Interviewer: The target is the glutamate ligase domain-containing protein from Blattabacterium cuenoti.
Target sequence: MKDIKKAVEEYVPNNYRSQILIKNNKKIIIDCYNANPTSMIKALIFFNNIKGNKMVILGDMLELGSFSKKEHKKIIFFLEKSYIHMVFLIGSIFFNIDMKTSCKIKKFITKKKFIEWIKKNPIKKIDLILIKGSRKNALENLIYFL
Starting minibinder: MSEEEKERKELIQEIFKLAEEISKKISELSDDEEAKEIVRQLFIFEYQAVVDGDVEELKDFLKFLKKVLKILEKMQ

Predicted starting complex, target first:
Amino acid sequence: MKDIKKAVEEYVPNNYRSQILIKNNKKIIIDCYNANPTSMIKALIFFNNIKGNKMVILGDMLELGSFSKKEHKKIIFFLEKSYIHMVFLIGSIFFNIDMKTSCKIKKFITKKKFIEWIKKNPIKKIDLILIKGSRKNALENLIYFL
Amino acid sequence: MSEEEKERKELIQEIFKLAEEISKKISELSDDEEAKEIVRQLFIFEYQAVVDGDVEELKDFLKFLKKVLKILEKMQ
């Protein structure tokens, strides 16, 4: 075990983009560097294939121009068909997508509105949480309310 | 599909296979908190490589996984 620990400690990916922490027996992946369609769908596919009660918190994908609505709809469509148990979409772009969604998907126009909601509705029975957004979404501090 | 995309998918499939084998072997050796922390750290490294890594970063991570597996096999 000592040699494995040493090998893991010596492996230092030069990657600021994601971190994991443990809070209240939940694994929380914090990936708050970039939220473009390619990275978003890769993260959601990875996350969807993990067993357990899963939650995602996603921020708006910015700077997509005329493709913005289409790309946000693709993400919502994937999430509806996924095994992800709870979905929180934060931002005006996701909020204003006119698309019928199941009860597992909740939209919040702002981070503040989400924080107000989660304080009244503490999360229970969740094993793994993904928080993904761009730097401009500034979602990393949500960990303090989970 | 481009040759880069095909290479990327092949690397990711191999990474998933090795990461699962390594996690299983570590858990079979020990269930203490040190072993659990090592498994968790390997999990976030896998996420970072698969989600954010380019082909060279995937190759580097695969090389790392092979090193870890070789160490584990010597402990058997």
């Amino acid at each position: 075990m000592k040699d494995i620990k040493k090998a893991v400690e010596e492996y230092v990916p030069n990657n600021y983009r994601s971190q994991i922490l443990i809070k209240n027996n939940k694994k929380i992946i914090i990936d708050c560097y970039n939220a473009n369609p390619t990275s978003m769908i890769k993260a959601l596919i990875f996350f969807n294939n993990i067993k357990g009660n899963k939650m995602v918190i996603l921020g708006d994908m910015l700077e997509l121009g005329s493709f913005s609505k289409k790309e946000h709809k693709k993400i919502i469509f994937f999430l509806e068909k996924s095994y992800i148990h709870m979905v929180f979409l934060i931002g005006s772009i996701f909020f204003n997508i006119d698309m019928k969604t199941s009860c597992k998907i909740k939209k919040f126009i702002t981070k503040k509105k989400f924080i107000e909601w989660i304080k009244k509705n503490p999360i229970k029975k969740i094993d793994l949480i993904l928080i993904k957004g761009s730097r401009k979404n500034a979602l990393e501090n949500l960990i303090y309310f989970l | 599909m481009s040759e880069e995309e095909k290479e990327r998918k092949e690397l990711i499939q191999e990474i998933f296979k090795l990461a699962e084998e390594i996690s299983k072997k570590i858990s079979e050796l020990s269930d203490d908190e040190e072993a659990k922390e090592i498994v968790r750290q390997l999990f976030i490294f896998e996420y970072q490589a698969v989600v954010d890594g380019d082909v060279e970063e995937l190759k580097d991570f695969l090389k790392f996984l092979k090193k870890v597996l070789k160490i584990l096999e010597k402990m058997q």
Structures and outcomes alike are computed here, so any effect on binding we discuss is a prediction, not a measurement. The first mutant carries Phe64Leu, with the starting design as the baseline. Is it a stronger or a weaker candidate for binding the target?

Designer: Stronger, by a wide margin, in the predictions, so leucine joins the baseline. Position 64 is on the binder's third helix. Phenylalanine there lies against the target's Val8 and Tyr11, while leucine rests on Ala7 and Tyr11. Nearby, the binder's Lys67 also reaches Ala7, and its Asp52 meets the target's Tyr16. A smaller greasy side chain may simply suit the space beside Ala7 better than a bulky ring.

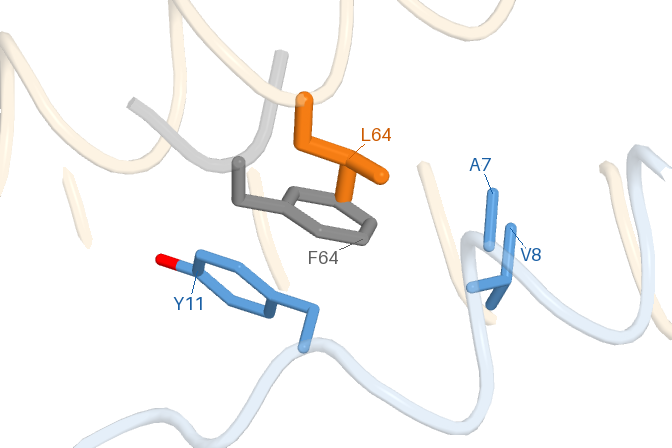
Phe64Leu in close-up, with the old side chain in gray, the new one in orange and the target's Ala7, Val8 and Tyr11 in blue. Each close-up shows one of several predicted models, with close polar atoms joined by dashes; only those that persist from model to model count as bonds in the text.

Interviewer: The next mutant makes two changes together, Phe16Val on helix 1 and Glu46Gln on helix 2. Does it outperform the baseline?

Designer: No, it is predicted to underperform, and neither change is carried forward. In the baseline, the binder's Phe16 sits against the target's Phe46 and Asn49. Valine at 16 reaches nothing on the target consistently. Residue 46 touches the target's Phe46 both as glutamate and as glutamine. The lost contacts are all at position 16, where valine is probably too short to replace the ring, but the pair alone can't prove which change is to blame.

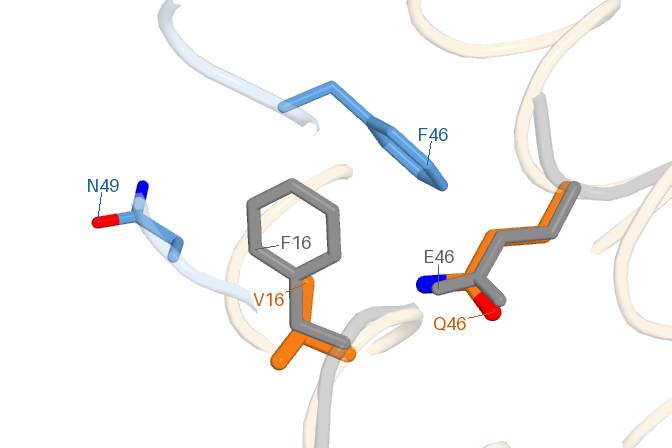
Phe16Val and Glu46Gln, shown with the target's Phe46 and Asn49.

Interviewer: Then back to the baseline for Ile38Asp, on helix 2. How would you characterise its effect on binding?

Designer: Strongly unfavourable: predicted binding suffers badly, and isoleucine stays. Ile38 nestles among the target's Met1, Ile4 and Lys5. Aspartate still touches Ile4 and Lys5 but gives up Met1. The binder's Ile26 moves its contact from Met1 to Ile4, and its Met75 picks up Met1. The likely problem is a charged group placed against greasy residues, and being near a lysine evidently doesn't make up for it.

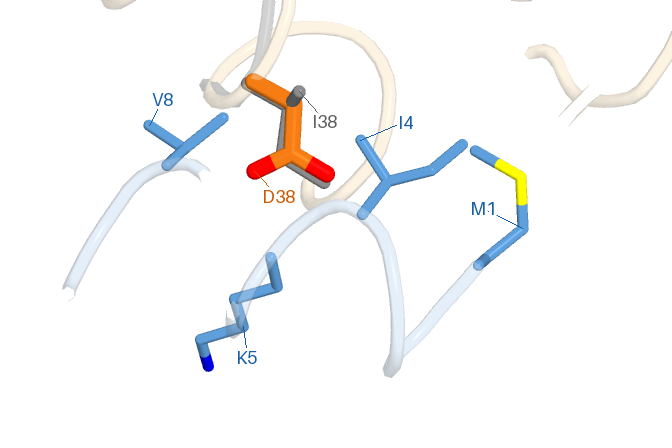
Ile38Asp, shown with the target's Met1, Ile4, Lys5 and Val8.

Interviewer: Gly53Ala falls in the loop after helix 2. Would swapping it into the baseline improve our hit?

Designer: No, the prediction is a setback, so glycine remains. Gly53 only grazes the target's Tyr16, and alanine loses even that, so the direct contact says little. The surroundings change in both directions. The binder's Gln41 gains a hydrogen bond to Tyr16, and Phe45 now touches that tyrosine too. Against that, Glu20 loses its salt bridge with the target's Lys51, Phe16 loses Asn49 and Phe43 loses Leu128. Glycine is more flexible than alanine, so the loop may be settling differently, though the contacts can't confirm it.

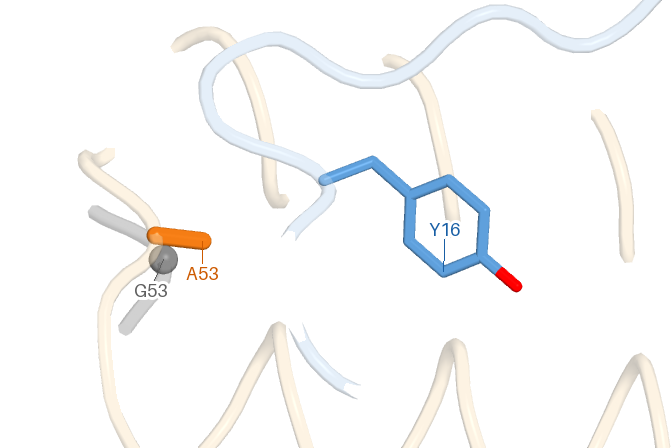
Gly53Ala, shown with the target's Tyr16.

Interviewer: Glu57Pro is at the start of helix 3. Is that mutant a stronger or a weaker candidate?

Designer: Neither; it is predicted to be about equivalent, and the baseline keeps glutamate. Glu57 hydrogen-bonds to the target's Asn14 and Tyr16. Proline has no polar side chain to do that and merely rests on Asn14. Other binder residues take up some of the slack: the backbones of Gln48 and Asp52 each form a hydrogen bond to Asn14, and Asp52 forms another to Asn15. Those two residues let go of Tyr16 in exchange. The new hydrogen bonds plausibly offset the lost ones.

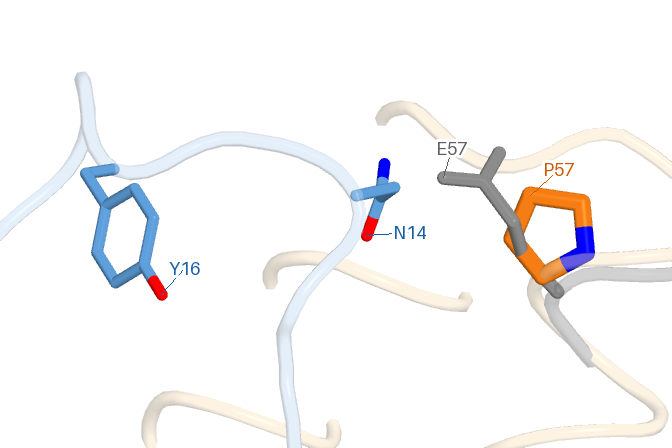
Glu57Pro, shown with the target's Asn14 and Tyr16.

Interviewer: Now a subtle one, Glu20Asp on helix 1. Does it outperform the baseline?

Designer: No, the two are predicted to perform alike, so the baseline stands. Glu20 forms a salt bridge with the target's Lys51. Aspartate has the same charge on a shorter side chain, and it makes no lasting contact with the target, probably because it falls short of the lysine. Losing that bridge costs nothing noticeable in the prediction, which suggests it contributes little here.

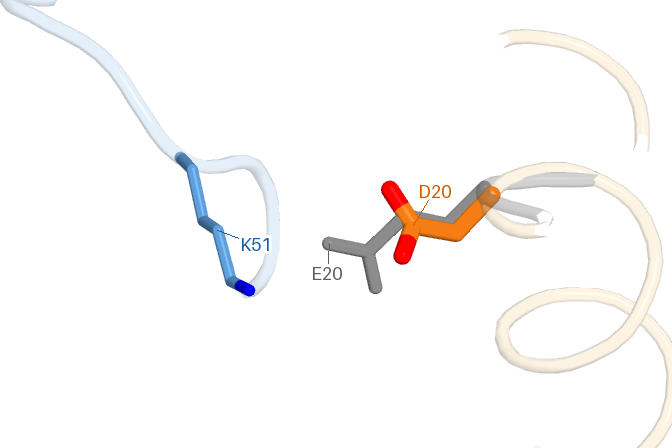
Glu20Asp, shown with the target's Lys51.

Interviewer: Val51Leu, near the end of helix 2, adds a little greasy bulk. What is its effect on binding?

Designer: Markedly unfavourable: predicted binding drops a long way, and valine stays. That is surprising from the contacts at 51 alone. Valine lies against the target's Lys42 and Ala43. Leucine keeps both, adds Phe46, and its backbone hydrogen-bonds to Lys42. Elsewhere, the binder's Gln48 loses the hydrogen bond from its side chain to the backbone of the target's Ser18, and Asp52 leaves Tyr16. The extra bulk may be crowding a tight spot, but the contacts don't really account for so large a drop.

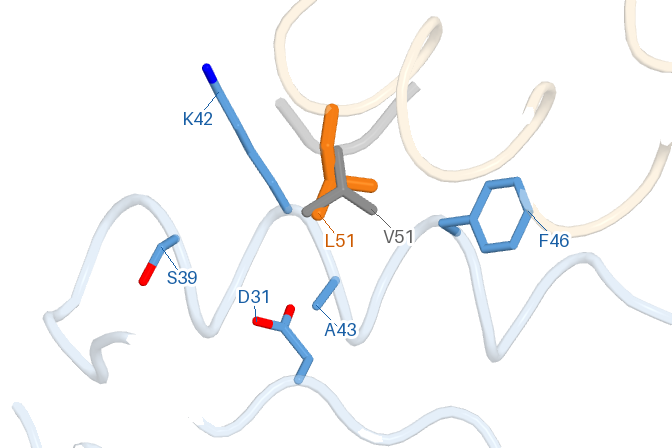
Val51Leu, shown with the target's Asp31, Ser39, Lys42, Ala43 and Phe46.

Interviewer: Glu46Gln returns, this time without the change at 16. Would it improve our hit?

Designer: Yes, an improvement is predicted, and glutamine becomes part of the baseline. Both side chains touch the target's Phe46, so the contact list shows no difference. Glutamine is about the same size as glutamate but uncharged, and dropping a charge beside an aromatic ring may be what helps. This also sheds light on the earlier pair: with glutamine favourable by itself, Phe16Val becomes the likely source of that loss.

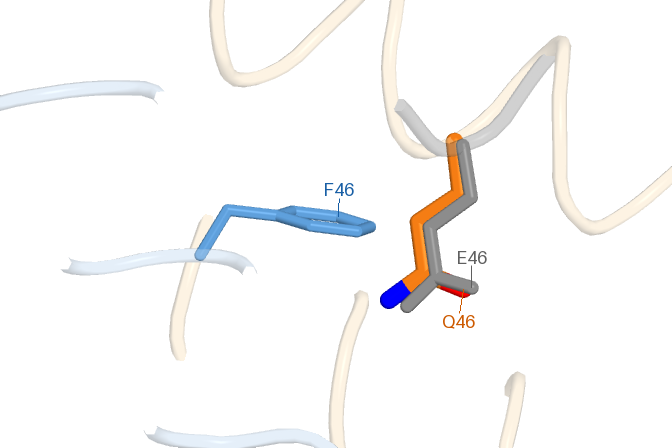
Glu46Gln, shown with the target's Phe46.

Interviewer: Two changes on helix 2 next, Arg40Ser with Val51Asn. Is this double mutant stronger or weaker?

Designer: Far weaker, according to the prediction, and the baseline keeps arginine and valine. Arg40 lies against the target's Ile22, while serine only skims Ile20, Ile22 and Lys27. At 51, valine's contacts with the target's Lys42 and Ala43 give way to a hydrogen bond from asparagine's side chain to the backbone of Ala43, with Phe46 still touched. The binder's Glu34 and Ile38 also come away from Met1. Both new side chains are small and polar in largely greasy surroundings, a plausible handicap, but the pair doesn't show how the loss divides.

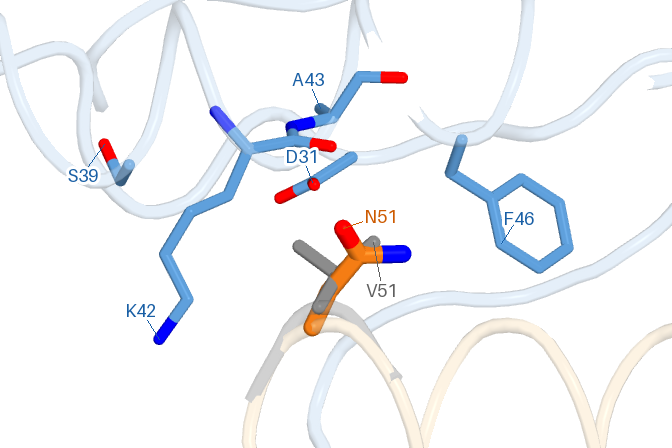
Val51Asn, from the double mutant with Arg40Ser, shown with the target's Asp31, Ser39, Lys42, Ala43 and Phe46.

Interviewer: Position 40 comes up again in another pair, Arg40Ala with Ile44Leu. Does this mutant outperform the baseline?

Designer: Yes, it is predicted to outperform, and both changes are carried forward. Alanine at 40 touches the target's Ile22 and Lys27, where arginine touched only Ile22. Leucine at 44 keeps isoleucine's contacts with Gln19 and Ile20 and adds Ser18. Around them, the binder's Phe43 gains Lys27, Tyr47 gains Phe47 and Glu20 gains a contact with Lys51. Two nonpolar side chains plausibly suit the stretch around Ile20 and Ile22, but the credit has to be shared, since neither change is seen alone.

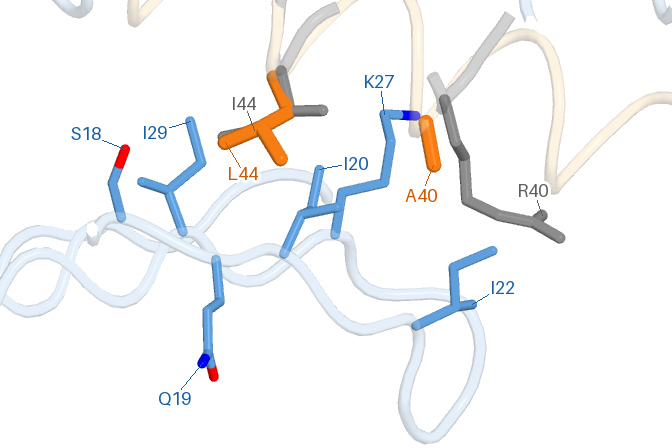
Arg40Ala and Ile44Leu, shown with the target's Ser18, Gln19, Ile20, Ile22, Lys27 and Ile29.

Interviewer: From that new baseline, Glu34Asp and Asp52Ser are made together, one near each end of helix 2. What is the effect on binding?

Designer: Neutral: predicted binding is more or less unaltered, and the baseline doesn't change. Glu34 touches the target's Met1 and forms a salt bridge with Lys5. Aspartate keeps the bridge and loses Met1. Asp52 rests on the target's Tyr16 with its negative charge close to that of Asp31. Serine keeps the tyrosine and removes the clash of charges. The key salt bridge survives, which may be why so little shifts.

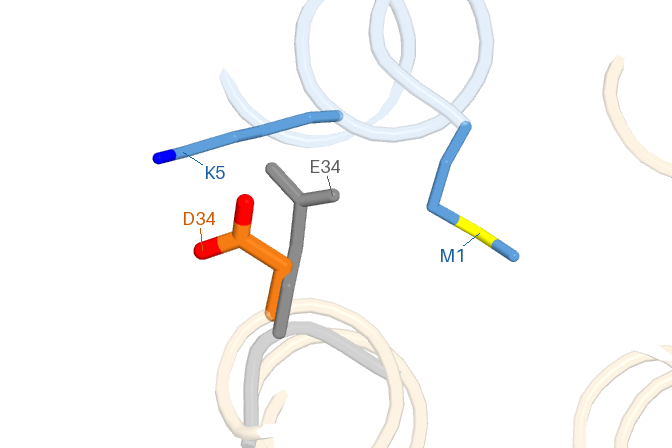
Glu34Asp, from the double mutant with Asp52Ser, shown with the target's Met1 and Lys5.

Interviewer: Glu34Asp also appears with a different partner, Asp60Asn on helix 3. Would swapping that pair in improve our hit?

Designer: No, it is predicted to be a lateral change, and the baseline carries on. Aspartate at 34 again holds the salt bridge with the target's Lys5 and again gives up Met1. Residue 60 is at the fringe, with only a fleeting touch on the target's Tyr11 as either aspartate or asparagine. Removing a charge there probably matters little because the residue is hardly involved.

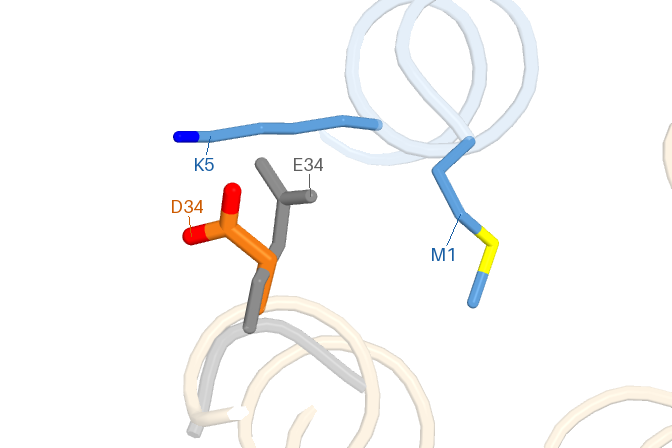
Glu34Asp, from the double mutant with Asp60Asn, shown with the target's Met1 and Lys5.

Interviewer: Ile71Met, towards the end of helix 3, puts a longer, more flexible side chain near the target's first helix. Stronger or weaker?

Designer: Neither; the prediction puts it about level, so isoleucine stays. Ile71 sits against the target's Asp3 and Ile4. Methionine keeps both and stretches to Ala7. Meanwhile the binder's Lys67 loses its salt bridge with the target's Glu10. One greasy contact gained against one charged contact lost could explain the even result.

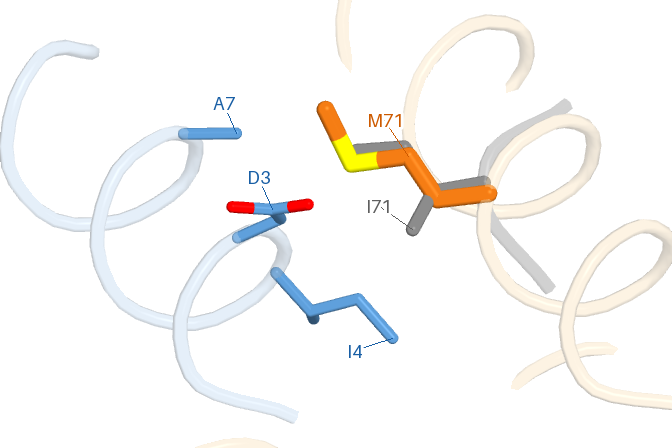
Ile71Met, shown with the target's Asp3, Ile4 and Ala7.

Interviewer: Phe43Lys, in the middle of helix 2, is a more drastic swap. Does it outperform the baseline?

Designer: No, it is predicted to underperform severely, and phenylalanine is kept. Phe43 has the widest set of contacts in the binder: the target's Ile20, Lys27, Ile29, Phe46, Phe47, Ile50 and Leu128. Lysine holds on to none of them reliably, and the binder's Tyr47 loses Phe47 as well. A positively charged side chain is a poor match for a mostly greasy pocket, which also has a lysine at its edge.

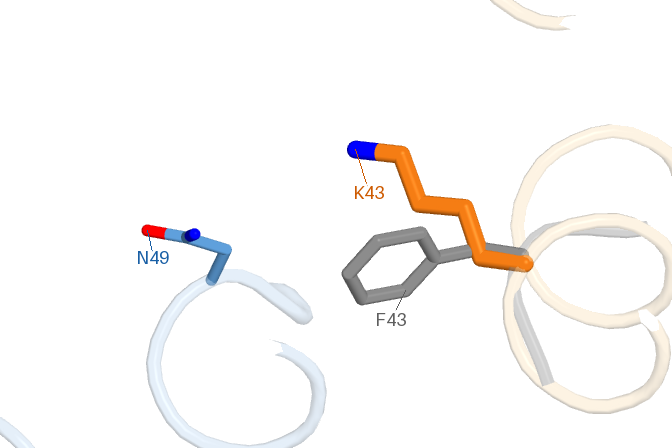
Phe43Lys, with the old binder laid onto the new pose, shown with the target's Asn49.

Interviewer: Lys36Glu reverses a charge near the start of helix 2. How does that affect binding?

Designer: It looks neutral, with predicted binding about the same, and lysine stays in the baseline. Lys36 merely brushes the target's Ile22 and Asn25. Glutamate makes a firmer contact with Ile22, while the binder's Phe43 loses its touch on Lys27. Position 36 seems to be at the edge of the interface, where even a reversed charge has little to act on.

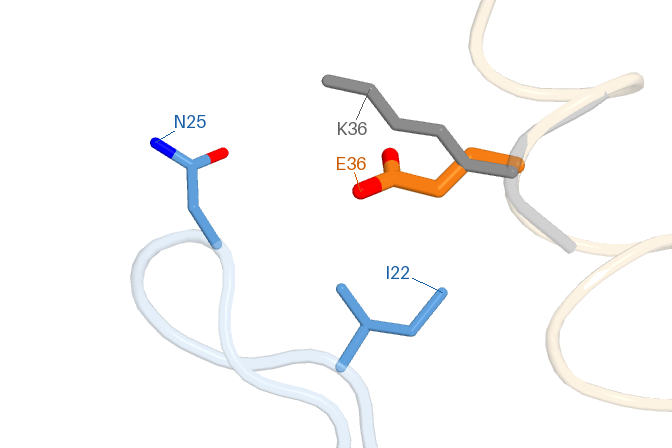
Lys36Glu, shown with the target's Ile22 and Asn25.

Interviewer: Glu34Asp now stands alone, with no partner. Would it improve our hit?

Designer: No, the prediction is another sideways move, and glutamate remains. As in the two pairs, aspartate keeps the salt bridge with the target's Lys5 and loses the contact with Met1. The negative charge is probably what counts at 34, more than the length of the side chain. Since this change is neutral by itself, the pairs give no sign that Asp52Ser or Asp60Asn has much effect either.

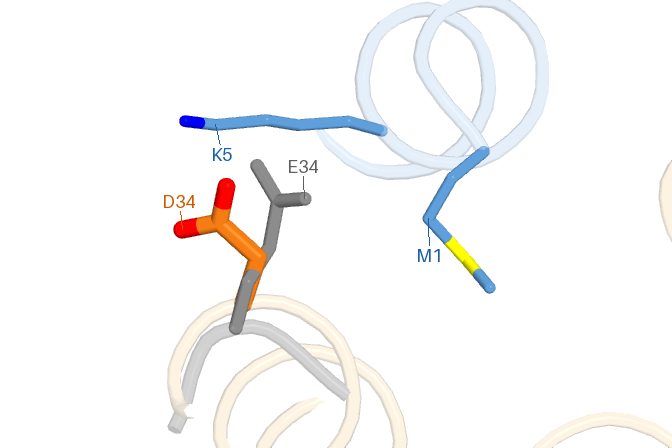
Glu34Asp as a single change, shown with the target's Met1 and Lys5.

Interviewer: Phe45Tyr adds one hydroxyl group to a ring on helix 2. Is the mutant a stronger or a weaker candidate?

Designer: Neither, it seems; the two are predicted to be roughly equal, and the baseline keeps phenylalanine. Both rings lie against the target's Tyr11 and Pro13. The hydroxyl finds no hydrogen bond on the target, so the aromatic ring probably does the same job in both versions.

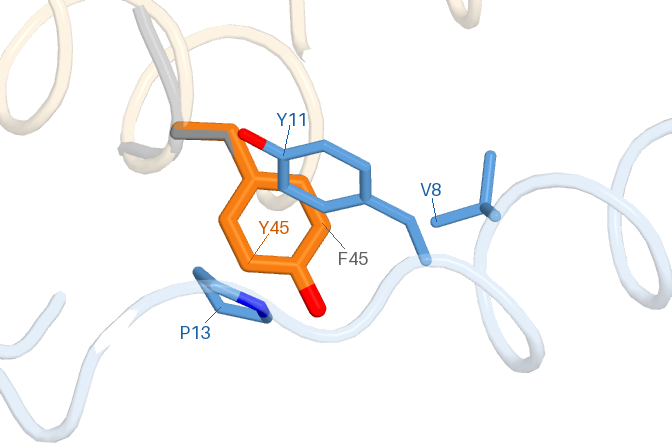
Phe45Tyr, shown with the target's Val8, Tyr11 and Pro13.

Interviewer: Two positions we have already met change together, Ile38Leu and Val51Pro. Does the double mutant outperform the baseline?

Designer: No, they are predicted to perform about alike, so neither change is adopted. Leucine at 38 keeps the target's Ile4 and Lys5 and trades Met1 for Val8. Proline at 51 keeps Lys42 and Phe46 but loses Ala43. The binder's Gln48 gains a hydrogen bond from its side chain to the backbone of the target's Asn15, while Ile26 loses Met1. Both replacements are nonpolar, which may be why they are tolerated, although one could be masking a cost in the other.

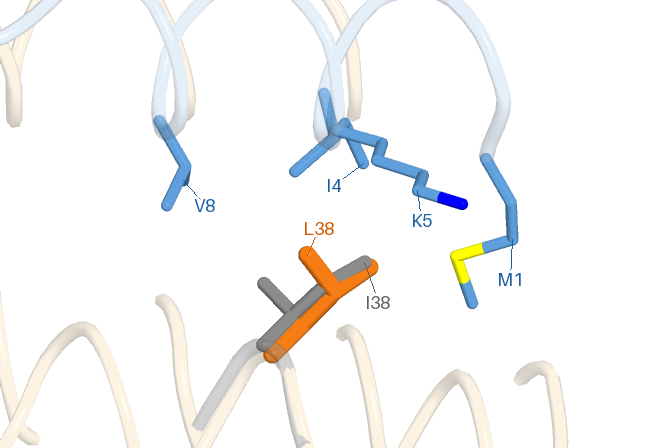
Ile38Leu, from the double mutant with Val51Pro, shown with the target's Met1, Ile4, Lys5 and Val8.

Interviewer: Leu44Met alters a residue the baseline only recently acquired. What does it do to binding?

Designer: It is unfavourable: predicted binding suffers, and leucine holds its place. Methionine touches the same target residues as leucine, namely Ser18, Gln19 and Ile20. The difference shows next door, where the binder's Phe43 loses Ile20 and Lys27. Methionine's longer, more flexible chain may be disturbing that central ring, though this is only an inference.

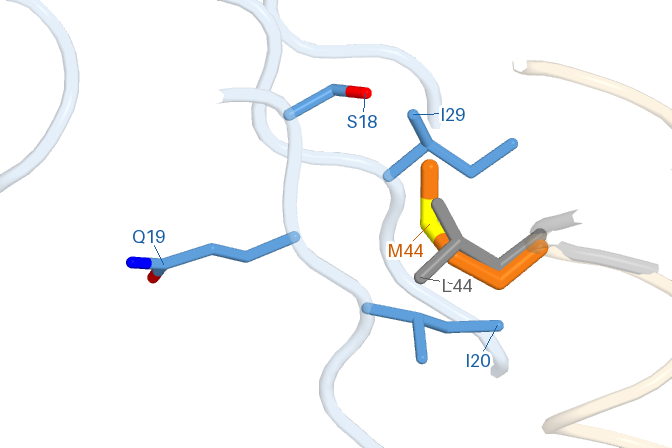
Leu44Met, shown with the target's Ser18, Gln19, Ile20 and Ile29.

Interviewer: That was the last mutant. Which design finishes as the overall best?

Designer: The baseline as it now stands, with Phe64Leu, Glu46Gln, Arg40Ala and Ile44Leu. It is predicted to be a far better binder than the starting design, and its modelled interface is a confident one.
Final design: MSEEEKERKELIQEIFKLAEEISKKISELSDDEEAKEIVAQLFLFQYQAVVDGDVEELKDFLKLLKKVLKILEKMQ

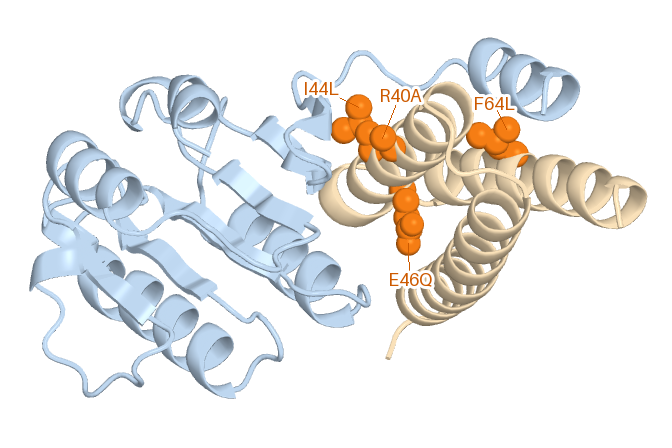
The whole final complex, with the target in pale blue, the binder in pale orange and the side chains that differ from the start as orange spheres.

Interviewer: So what does this target want from a binder?

Designer: Above all, the predictions favor a greasy, well-fitted second helix. Position 43 is its centre and calls for a large aromatic side chain among the target's Ile20, Ile29, Phe46 and Leu128; lysine there is heavily penalised. Position 44 favors leucine over methionine, and its advantage over isoleucine is seen only alongside Arg40Ala. Position 40 seems to suit small and nonpolar, with the same caveat. Position 38 needs a greasy side chain near the target's Ile4: aspartate fails badly, while leucine passes in a pair.

Position 51 is fussier. Valine works and leucine is much worse, so more contact isn't always better. Proline is tolerated in one pair, and asparagine appears only in a poor one.

Around the target's Phe46, the predictions favor an uncharged glutamine at 46 and, most likely, a full aromatic ring at 16. On helix 3, leucine at 64 is clearly preferred to phenylalanine beside Ala7 and Tyr11. In the loop, glycine at 53 is worth keeping.

Other positions are more forgiving. A negative charge at 34 pairs with the target's Lys5 whether it comes from glutamate or aspartate. Position 45 accepts phenylalanine or tyrosine, and 71 accepts isoleucine or methionine. Positions 20, 36 and 57 tolerate the changes tried, even when a salt bridge or hydrogen bond is lost. Tyr47, which touches several greasy target residues and hydrogen-bonds to Asp31, looks important in the model but is never varied.

What to avoid, then, is a charge buried in the greasy centre, a shortened side chain where a ring fills space, and extra bulk in a spot that is already snug. For this target, the predictions reward fit and matching polarity more than the sheer number of contacts.